# Nanobody swaps against a bacterial pyrroloquinoline quinone biosynthesis protein

The surface covered by this nanobody, on a bacterial pyrroloquinoline quinone biosynthesis protein, consisted of short strands, adjoining loops and parts of nearby helices. Nothing was tested in the lab: structures and outcomes alike were computed predictions.

Target sequence: MKRNSDFMLRDIAGEVVLVPTGQATQQFNGLITLNEVAAFIWKNLDEAGTREQLVKMILDEFEVDQKTAEADVDGFINALKEHDMIVE

Starting nanobody: QVQLVESGGGLVQAGGSLRLSCAASGRTFSDYVMGWFRQAPGKERDIVAAILPSGIAAYYADSVKGRFTISRDNAKNTVYLQMNSLKPEDTAVYYCNAARQLNIYDSYFGSWGQGTQVTVSS

A model of the two together, with the target as the first chain:
Amino acid sequence: MKRNSDFMLRDIAGEVVLVPTGQATQQFNGLITLNEVAAFIWKNLDEAGTREQLVKMILDEFEVDQKTAEADVDGFINALKEHDMIVE
Amino acid sequence: QVQLVESGGGLVQAGGSLRLSCAASGRTFSDYVMGWFRQAPGKERDIVAAILPSGIAAYYADSVKGRFTISRDNAKNTVYLQMNSLKPEDTAVYYCNAARQLNIYDSYFGSWGQGTQVTVSS
């Protein structure tokens, strides 16, 4: 899986905003903010490529247990799929 | 539920200026990233500009860079869009909305207001 390239990331002074551009404006018509963990997942999504690698990266970066990391990744990936923000 | 009220639209000649306002009634948006959007007849609603809670502009669409300026007054719970050098292509209904947080567990998107019509004649 990888990010839909029509969502631009702006990270300014700790505020992380996704801006739909191009064809994404036809499918999604609002601004998105990401919290710290969601921003980390988004930034590393293409490199990770898989659910399992994202979970591993979360465990390495944050002080969370396995079960929490899995819930975080699954919840965010499902939200991204719901809004056509990732591609298989 | 309507949370935001847009105003300041109208009819203006090409090259003219308008200042749009977006005010919240009964709800504070001072901690939100705020955006201006527009929808021309028969087209999708598009993002025009975005502004951080701090007052730093986070985004301008390429079609409006150098002509439009987004700003906010958090004490008045109001966001503005100064539109200069207006073109007929800027004709649209303009909306404001808060950015919605897409977090780990849940996502939430608010409803849109009625907007304010901007019509630019040649």
């Amino acid at each position: 899986m990888k990010r839909n390239s029509d969502f631009m990331l702006r990270d300014i002074a700790g505020e992380v905003v996704l801006v739909p551009t191009g064809q994404a404006t036809q499918q999604f018509n609002g601004l998105i903010t990401l919290n710290e963990v969601a921003a980390f997942i988004w930034k590393n999504l293409d490199e990770a490529g898989t659910r399992e690698q994202l979970v591993k990266m979360i465990l390495d970066e944050f002080e969370v247990d396995q079960k929490t990391a899995e819930a975080d990744v699954d919840g965010f990936i499902n939200a991204l799929k719901e809004h056509d923000m990732i591609v298989e | 539920q309507v949370q935001l009220v847009e105003s300041g639209g109208g009819l203006v000649q090409a090259g003219g200026s308008l200042r749009l306002s977006c005010a919240a009634s009964g709800r504070t948006f001072s901690d939100y990233v705020m955006g201006w959007f527009r929808q021309a007849p028969g087209k999708e609603r598009d993002i025009v500009a975005a502004i951080l809670p701090s007052g730093i502009a986070a985004y301008y669409a390429d079609s409006v860079k150098g002509r439009f300026t987004i700003s906010r007054d958090n004490a008045k719970n109001t966001v503005y869009l100064q539109m200069n050098s207006l073109k007929p292509e800027d004709t649209a209904v303009y909306y404001c909305n808060a950015a919605r947080q897409l977090n780990i567990y849940d996502s939430y998107f608010g409803s849109w207001g009625q907007g304010t019509q901007v019509t630019v004649s040649s």

Numbering runs sequentially along each chain, not by an antibody scheme. At the start, the binder's CDR3 ran alongside target Leu31 to Thr33, CDR2 covered the strands between target Met8 and Val19, and framework residues faced target Gln26 to Leu31. Each step swapped binder residues in the parent, the best design up to that point, and was compared with it.

Step 1. Ala99His replaced a small CDR3 side chain that rested on target Leu31. The swap was predicted to be damaging and was dropped. The variant could not be placed reliably on the target, so its contacts were unknown, but a histidine ring may be too bulky here.

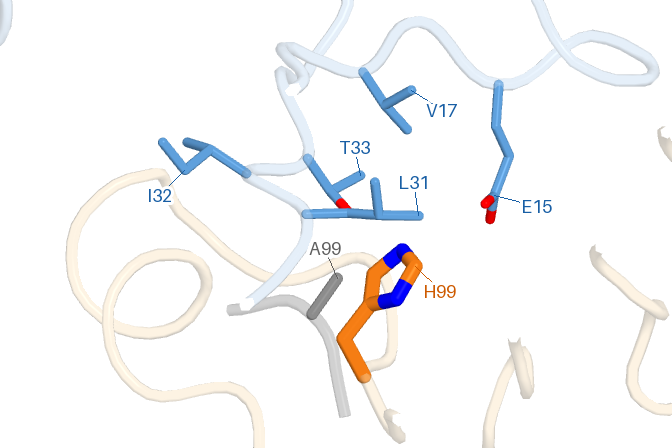
Ala99His near target Leu31, Ile32 and Thr33, with the old side chain gray, the new one orange and target residues blue. Dashes in these pictures mark polar contacts in a single prediction; the description keeps to bonds found in a majority of the models.

Step 2. Gly35Ala/Tyr59Trp changed a CDR1 glycine that grazed target Leu31 and a CDR2 tyrosine lying against target Met8 and Val19. The pair was expected to hurt and was not kept. No dependable binding geometry emerged. Both swaps added bulk, and either could have been responsible.

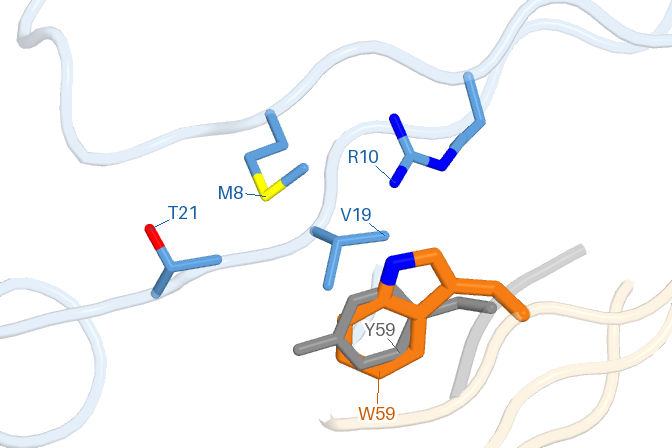
Tyr59Trp, laid onto the parent's pose, near target Met8, Arg10 and Val19.

Step 3. Ile104Val shortened a CDR3 residue that had no consistent contact with the target. This was predicted to stabilize the complex greatly, and the variant became the parent. Val104 now lay against target Asp72. Binder Asn103 reached target Asn35, binder Phe37 reached target Pro20, and binder Asn97 hydrogen-bonded to the target Leu31 backbone, while framework Ile47 and Trp112 lost contacts. Removing one methyl group probably let CDR3 settle closer to the target.

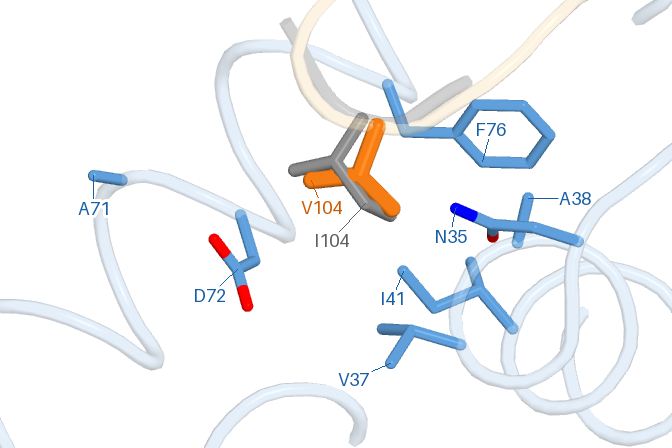
Ile104Val near target Asn35, Ala38, Asp72 and Phe76.

Step 4. Asn97Arg replaced the CDR3 side chain that hydrogen-bonded to the target Leu31 backbone. It was predicted to be strongly deleterious and was discarded. The arginine bonded to the target Asn29 backbone instead, and the binder shifted, losing the contacts of its Ala50 with target Leu31 and its Tyr59 with target Val19. The long side chain probably could not fit without displacing the binder.

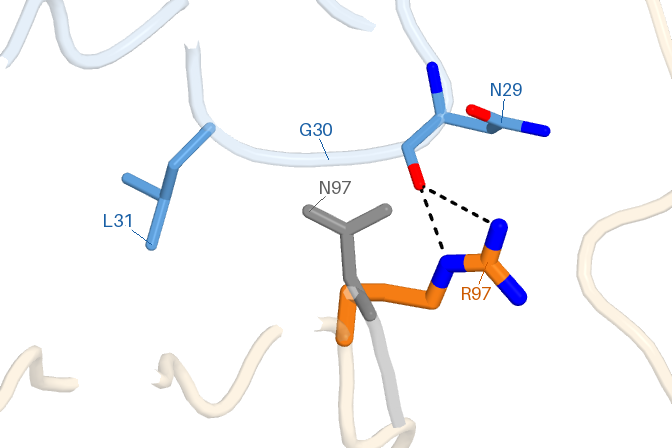
Asn97Arg beside target Asn29, Gly30 and Leu31.

Step 5. Leu102Glu altered a CDR3 residue that sat among target Ile32, Phe76, Ala79 and Met85 and paired its backbone with target Thr33. The change was predicted to destabilize the complex severely, so leucine stayed. No trustworthy pose was found, plausibly because burying a carboxylate among nonpolar side chains is costly.

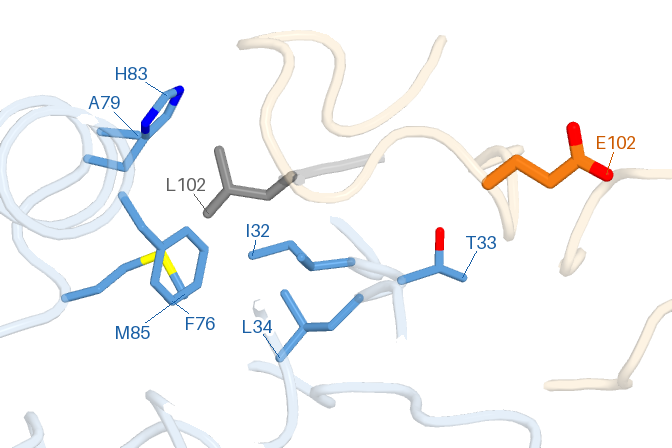
Leu102Glu, laid onto the parent's pose, near target Ile32, Phe76, Ala79 and Met85.

Step 6. Leu102Phe put an aromatic ring in place of the same pocket-filling leucine. This was predicted to be very harmful and was rejected. The ring kept the leucine's partners and added target Leu34 and Leu80, but binder Ala50, Tyr59 and Arg100 lost contacts. The pocket seemed to select for size and shape as well as hydrophobicity, with the larger ring disturbing the fit elsewhere.

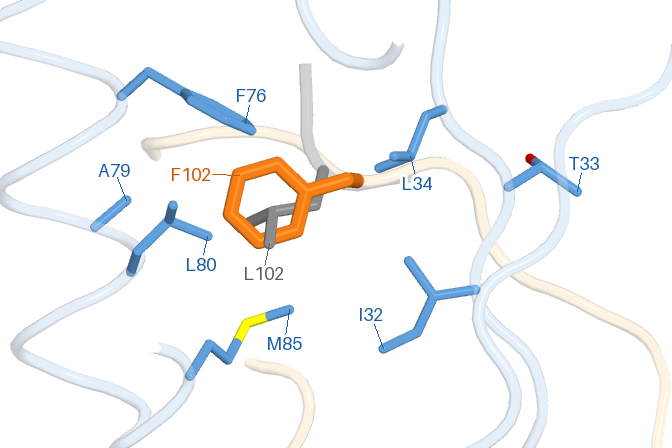
Leu102Phe among target Ile32, Leu34, Phe76, Leu80 and Met85.

Step 7. Pro53Arg changed a CDR2 proline that made no lasting target contact. The swap was predicted to be advantageous and entered the parent. Arg53 lay against target Glu15, formed a salt bridge with it and hydrogen-bonded to it through its own backbone. The gain probably came from the complementary charge and from the backbone NH, which proline lacks.

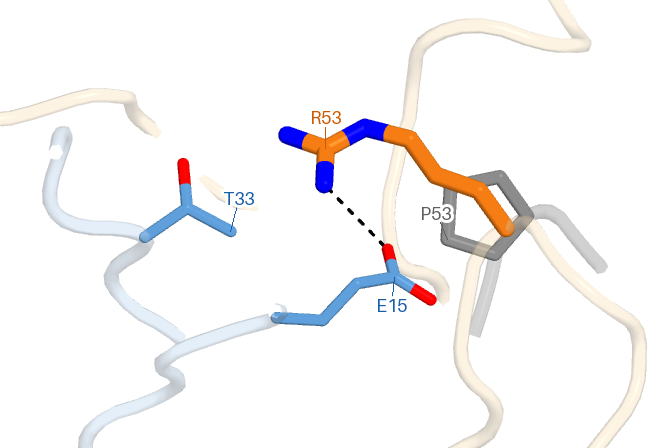
Pro53Arg near target Glu15 and Thr33.

Step 8. Gln101Thr/Phe109Pro changed two CDR3 residues, a glutamine brushing target Thr33 and a phenylalanine that by now had no regular partner. The pair was predicted to be neutral and was not carried forward. Thr101 hydrogen-bonded to target Thr33, Pro109 stayed clear of the target, and binder Arg100 no longer leaned on target His83. These small changes may have cancelled.

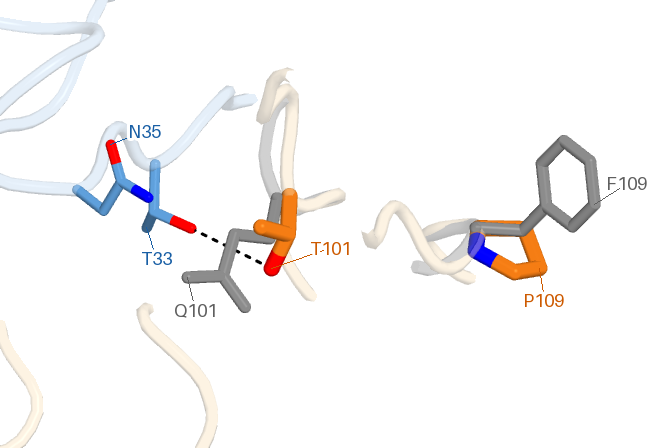
Gln101Thr/Phe109Pro, with target Thr33 and Asn35.

Step 9. Arg100Gly removed a CDR3 side chain that touched target Ile32 and His83, at a position whose backbone bonded to target Leu31 and Thr33. The loss was predicted to be tolerated, without a gain, and the parent stood. Gly100 kept the backbone bonds, and binder Phe109 moved against target His83. The main chain seemed to matter most at this position.

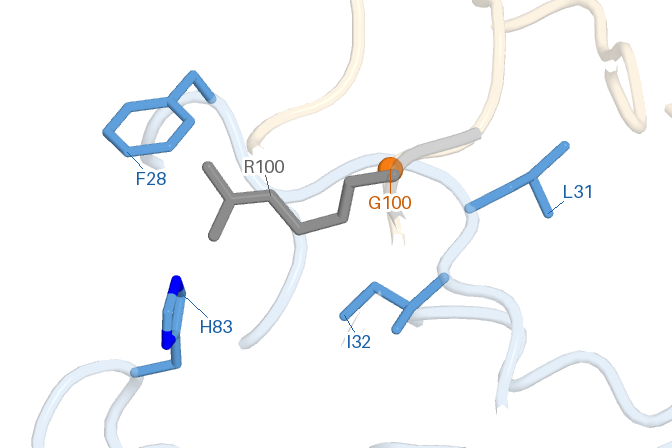
Arg100Gly near target Phe28, Leu31, Ile32 and His83.

Step 10. Ile56Gly stripped away a CDR2 side chain that covered target Ile12. It was predicted to be deleterious and was set aside. Glycine made no stable contact. Binder Tyr59 picked up target Arg10 and Ile12, but binder Val33 lost target Val17, and binder Arg53 lost its packing and backbone bond with target Glu15. The isoleucine probably helped hold this edge of the interface in position.

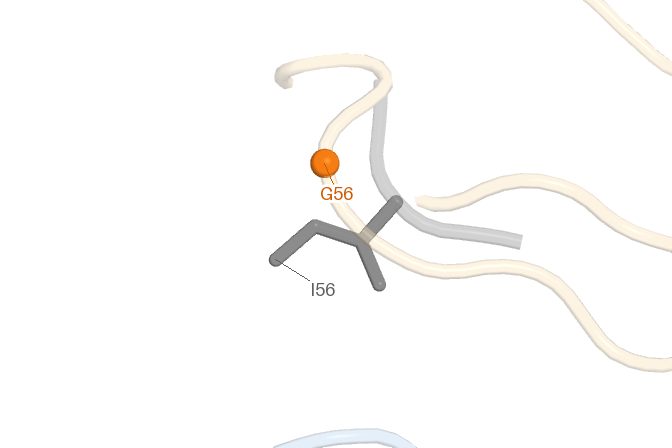
Ile56Gly, with the parent laid onto the new pose and no target residue near enough to draw.

Step 11. Arg100Gly/Tyr105Lys again removed the arginine beside target Ile32 and His83, and also replaced a CDR3 tyrosine that touched and hydrogen-bonded to target Asp72. The combination was predicted to be harmless but no better, and was not adopted. Gly100 behaved as before, while Lys105 formed no persistent contact despite the nearby acid. The tyrosine's bond appeared dispensable.

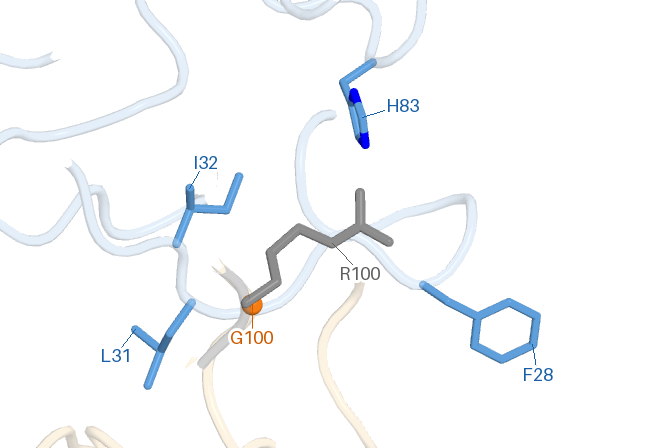
Arg100Gly from this pair, near target Leu31, Ile32 and His83.

Step 12. Tyr105Met replaced the tyrosine at target Asp72 by itself. The predicted effect was neutral, leaving the parent unchanged. Methionine only skimmed the aspartate, again suggesting that the hydrogen bond contributed little.

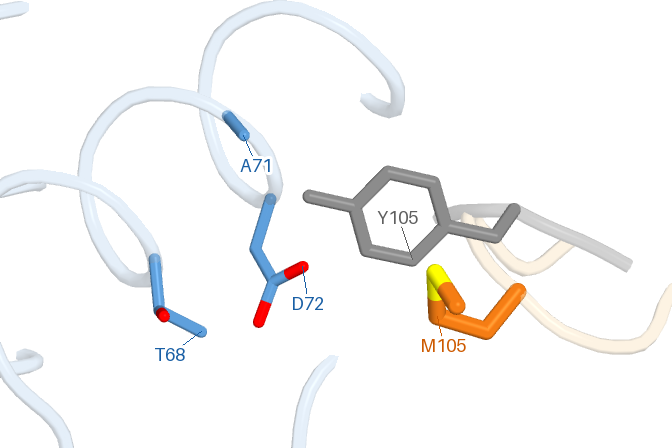
Tyr105Met near target Thr68, Ala71 and Asp72.

Step 13. Asn97Lys/Leu102Ser changed both the asparagine bonded to the target Leu31 backbone and the leucine in the pocket by target Phe76. Together they were expected to hurt badly, and both were dropped. The binder had no convincing placement. Lysine may have crowded its site, as arginine seemed to, and serine would leave the pocket underfilled, but their effects could not be separated.

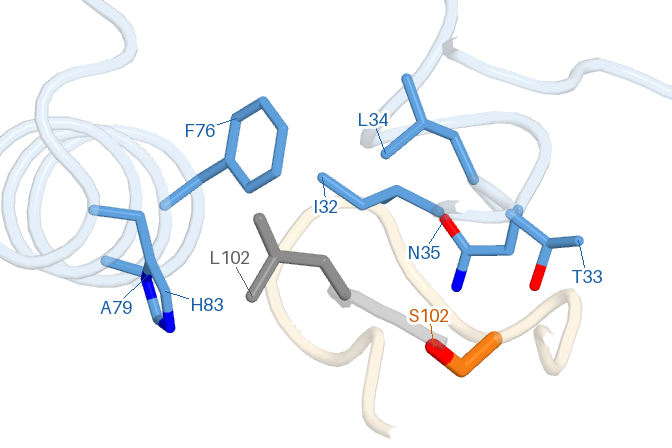
Leu102Ser, laid onto the parent's pose, near target Ile32, Phe76 and Ala79.

Step 14. Ile56Leu/Ala99Gly altered the residues resting on target Ile12 and Leu31, respectively. The pair was predicted to destabilize the complex and was not retained. Leu56 did not hold on to target Ile12, Gly99 scarcely reached target Leu31, and binder Arg53 lost its backbone bond to target Glu15. Either loss of nonpolar packing could explain the result.

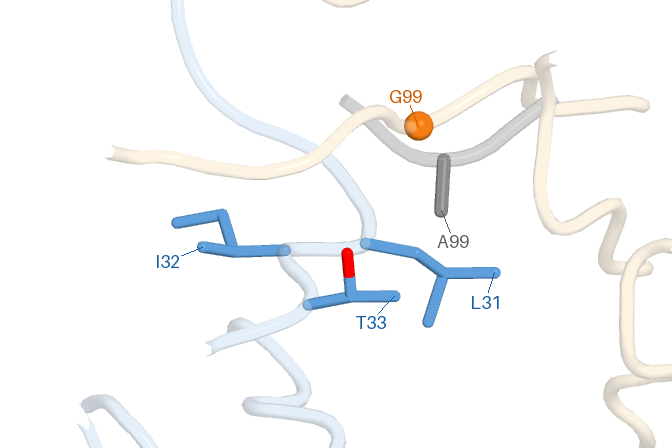
Ala99Gly beside target Leu31, Ile32 and Thr33.

Step 15. Gly35Val added a branched side chain where the binder only just met target Leu31. This was predicted to be highly damaging, so glycine remained. Valine did press against target Leu31, but binder Phe37 lost target Pro20 and Leu31, and binder Arg45 lost its backbone bond to target Thr25. The added bulk probably wedged the framework away.

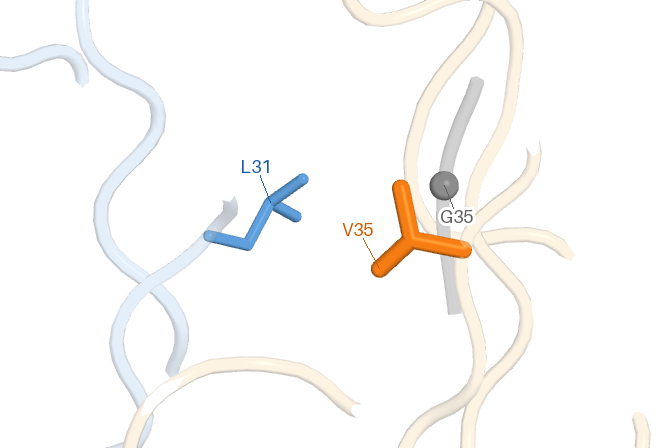
Gly35Val beside target Leu31.

Step 16. Gly35Pro/Tyr105Leu replaced the same glycine near target Leu31 and the tyrosine bonded to target Asp72. The pair was predicted to be severely harmful and was discarded. No reliable complex was obtained. Proline was the likelier cause, since binder position 105 had accepted other residues and every variant lacking Gly35 had fared worse, but it was not tried alone.

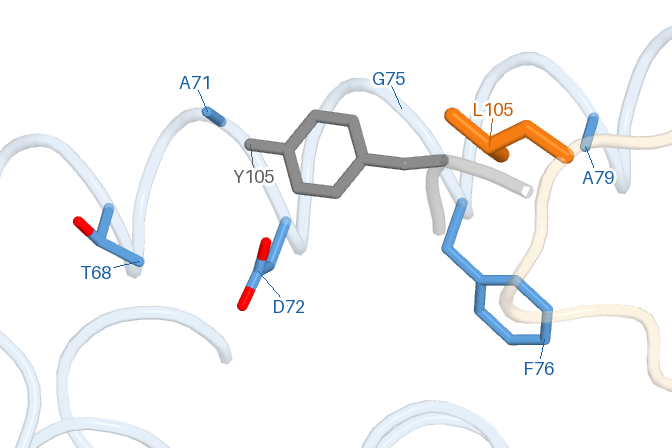
Tyr105Leu, laid onto the parent's pose, near target Ala71, Asp72 and Gly75.

Step 17. Leu52Ile moved the branch point of a CDR2 side chain touching target Ile12 and Glu15. It was predicted to be tolerated, with no advantage, and was not kept. Isoleucine retained both partners, while binder Tyr59 traded target Met8 and Val19 for Arg10 and Ile12. Either isomer seemed to suit the site.

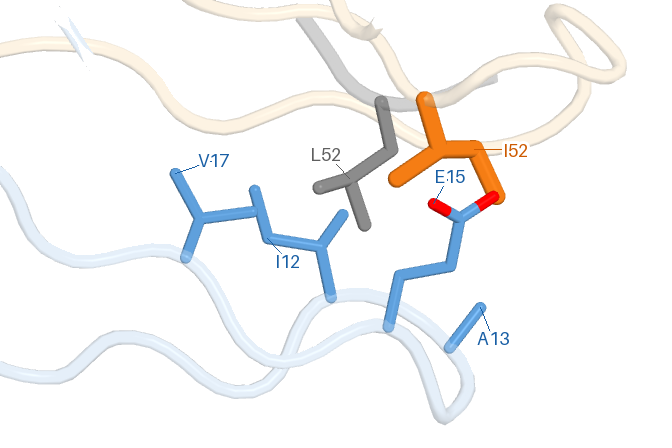
Leu52Ile near target Ile12, Glu15 and Val17.

Step 18. Arg100Gly/Phe109Pro removed the arginine contacting target Ile32 and His83 together with the phenylalanine that lacked a regular partner. The pair was predicted to be beneficial and was adopted. Gly100 preserved the backbone pairing, and Pro109 lightly met target Phe28 and Asn29. Binder Phe37, Glu44 and Asn97 gained contacts with target Thr25, Gly22 and Asn29, respectively, while binder Leu102 lost target Ile32. Neither swap had helped in its earlier settings, so removing both large side chains may have allowed a closer fit.

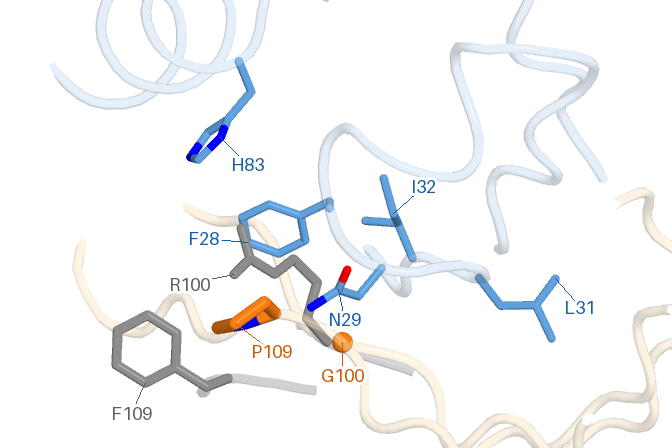
Arg100Gly/Phe109Pro near target Phe28, Asn29, Leu31 and His83.

The best design carried Pro53Arg/Arg100Gly/Ile104Val/Phe109Pro. Its interface was modelled with confidence, and it was predicted to form a far more stable complex than the starting nanobody.

Final sequence: QVQLVESGGGLVQAGGSLRLSCAASGRTFSDYVMGWFRQAPGKERDIVAAILRSGIAAYYADSVKGRFTISRDNAKNTVYLQMNSLKPEDTAVYYCNAAGQLNVYDSYPGSWGQGTQVTVSS

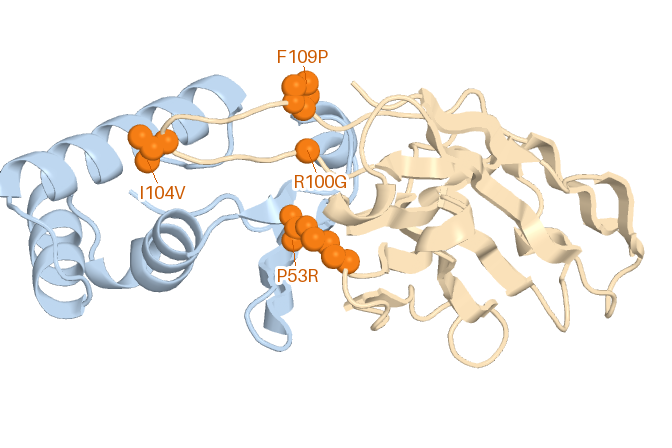
The final complex, with the target pale blue, the binder pale orange and side chains that differ from the start as orange spheres.

For this target, the predictions favored a CDR3 whose backbone paired with target Leu31 and Thr33 through binder positions 100 and 102, with leucine at 102 against target Phe76 and Met85. Around target Leu31 they favored compact binder residues: Gly35, Ala99 and a hydrogen-bonding Asn97. Valine was preferred to isoleucine at binder position 104, beside target Asp72, and Gly100 was favored in combination with Pro109.

In CDR2, the predictions favored Arg53 opposite target Glu15, with Ile56 and either leucine or isoleucine at 52 covering target Ile12. Framework Phe37, Glu44, Arg45 and Trp112 completed the modelled interface along target Pro20 to Leu31, though they were never varied. Binder position 105 appeared permissive. The predictions argued against added bulk at binder positions 35, 97 and 99, an acidic or aromatic residue at 102, and loss of the side chain at 56, even where a swap created new contacts.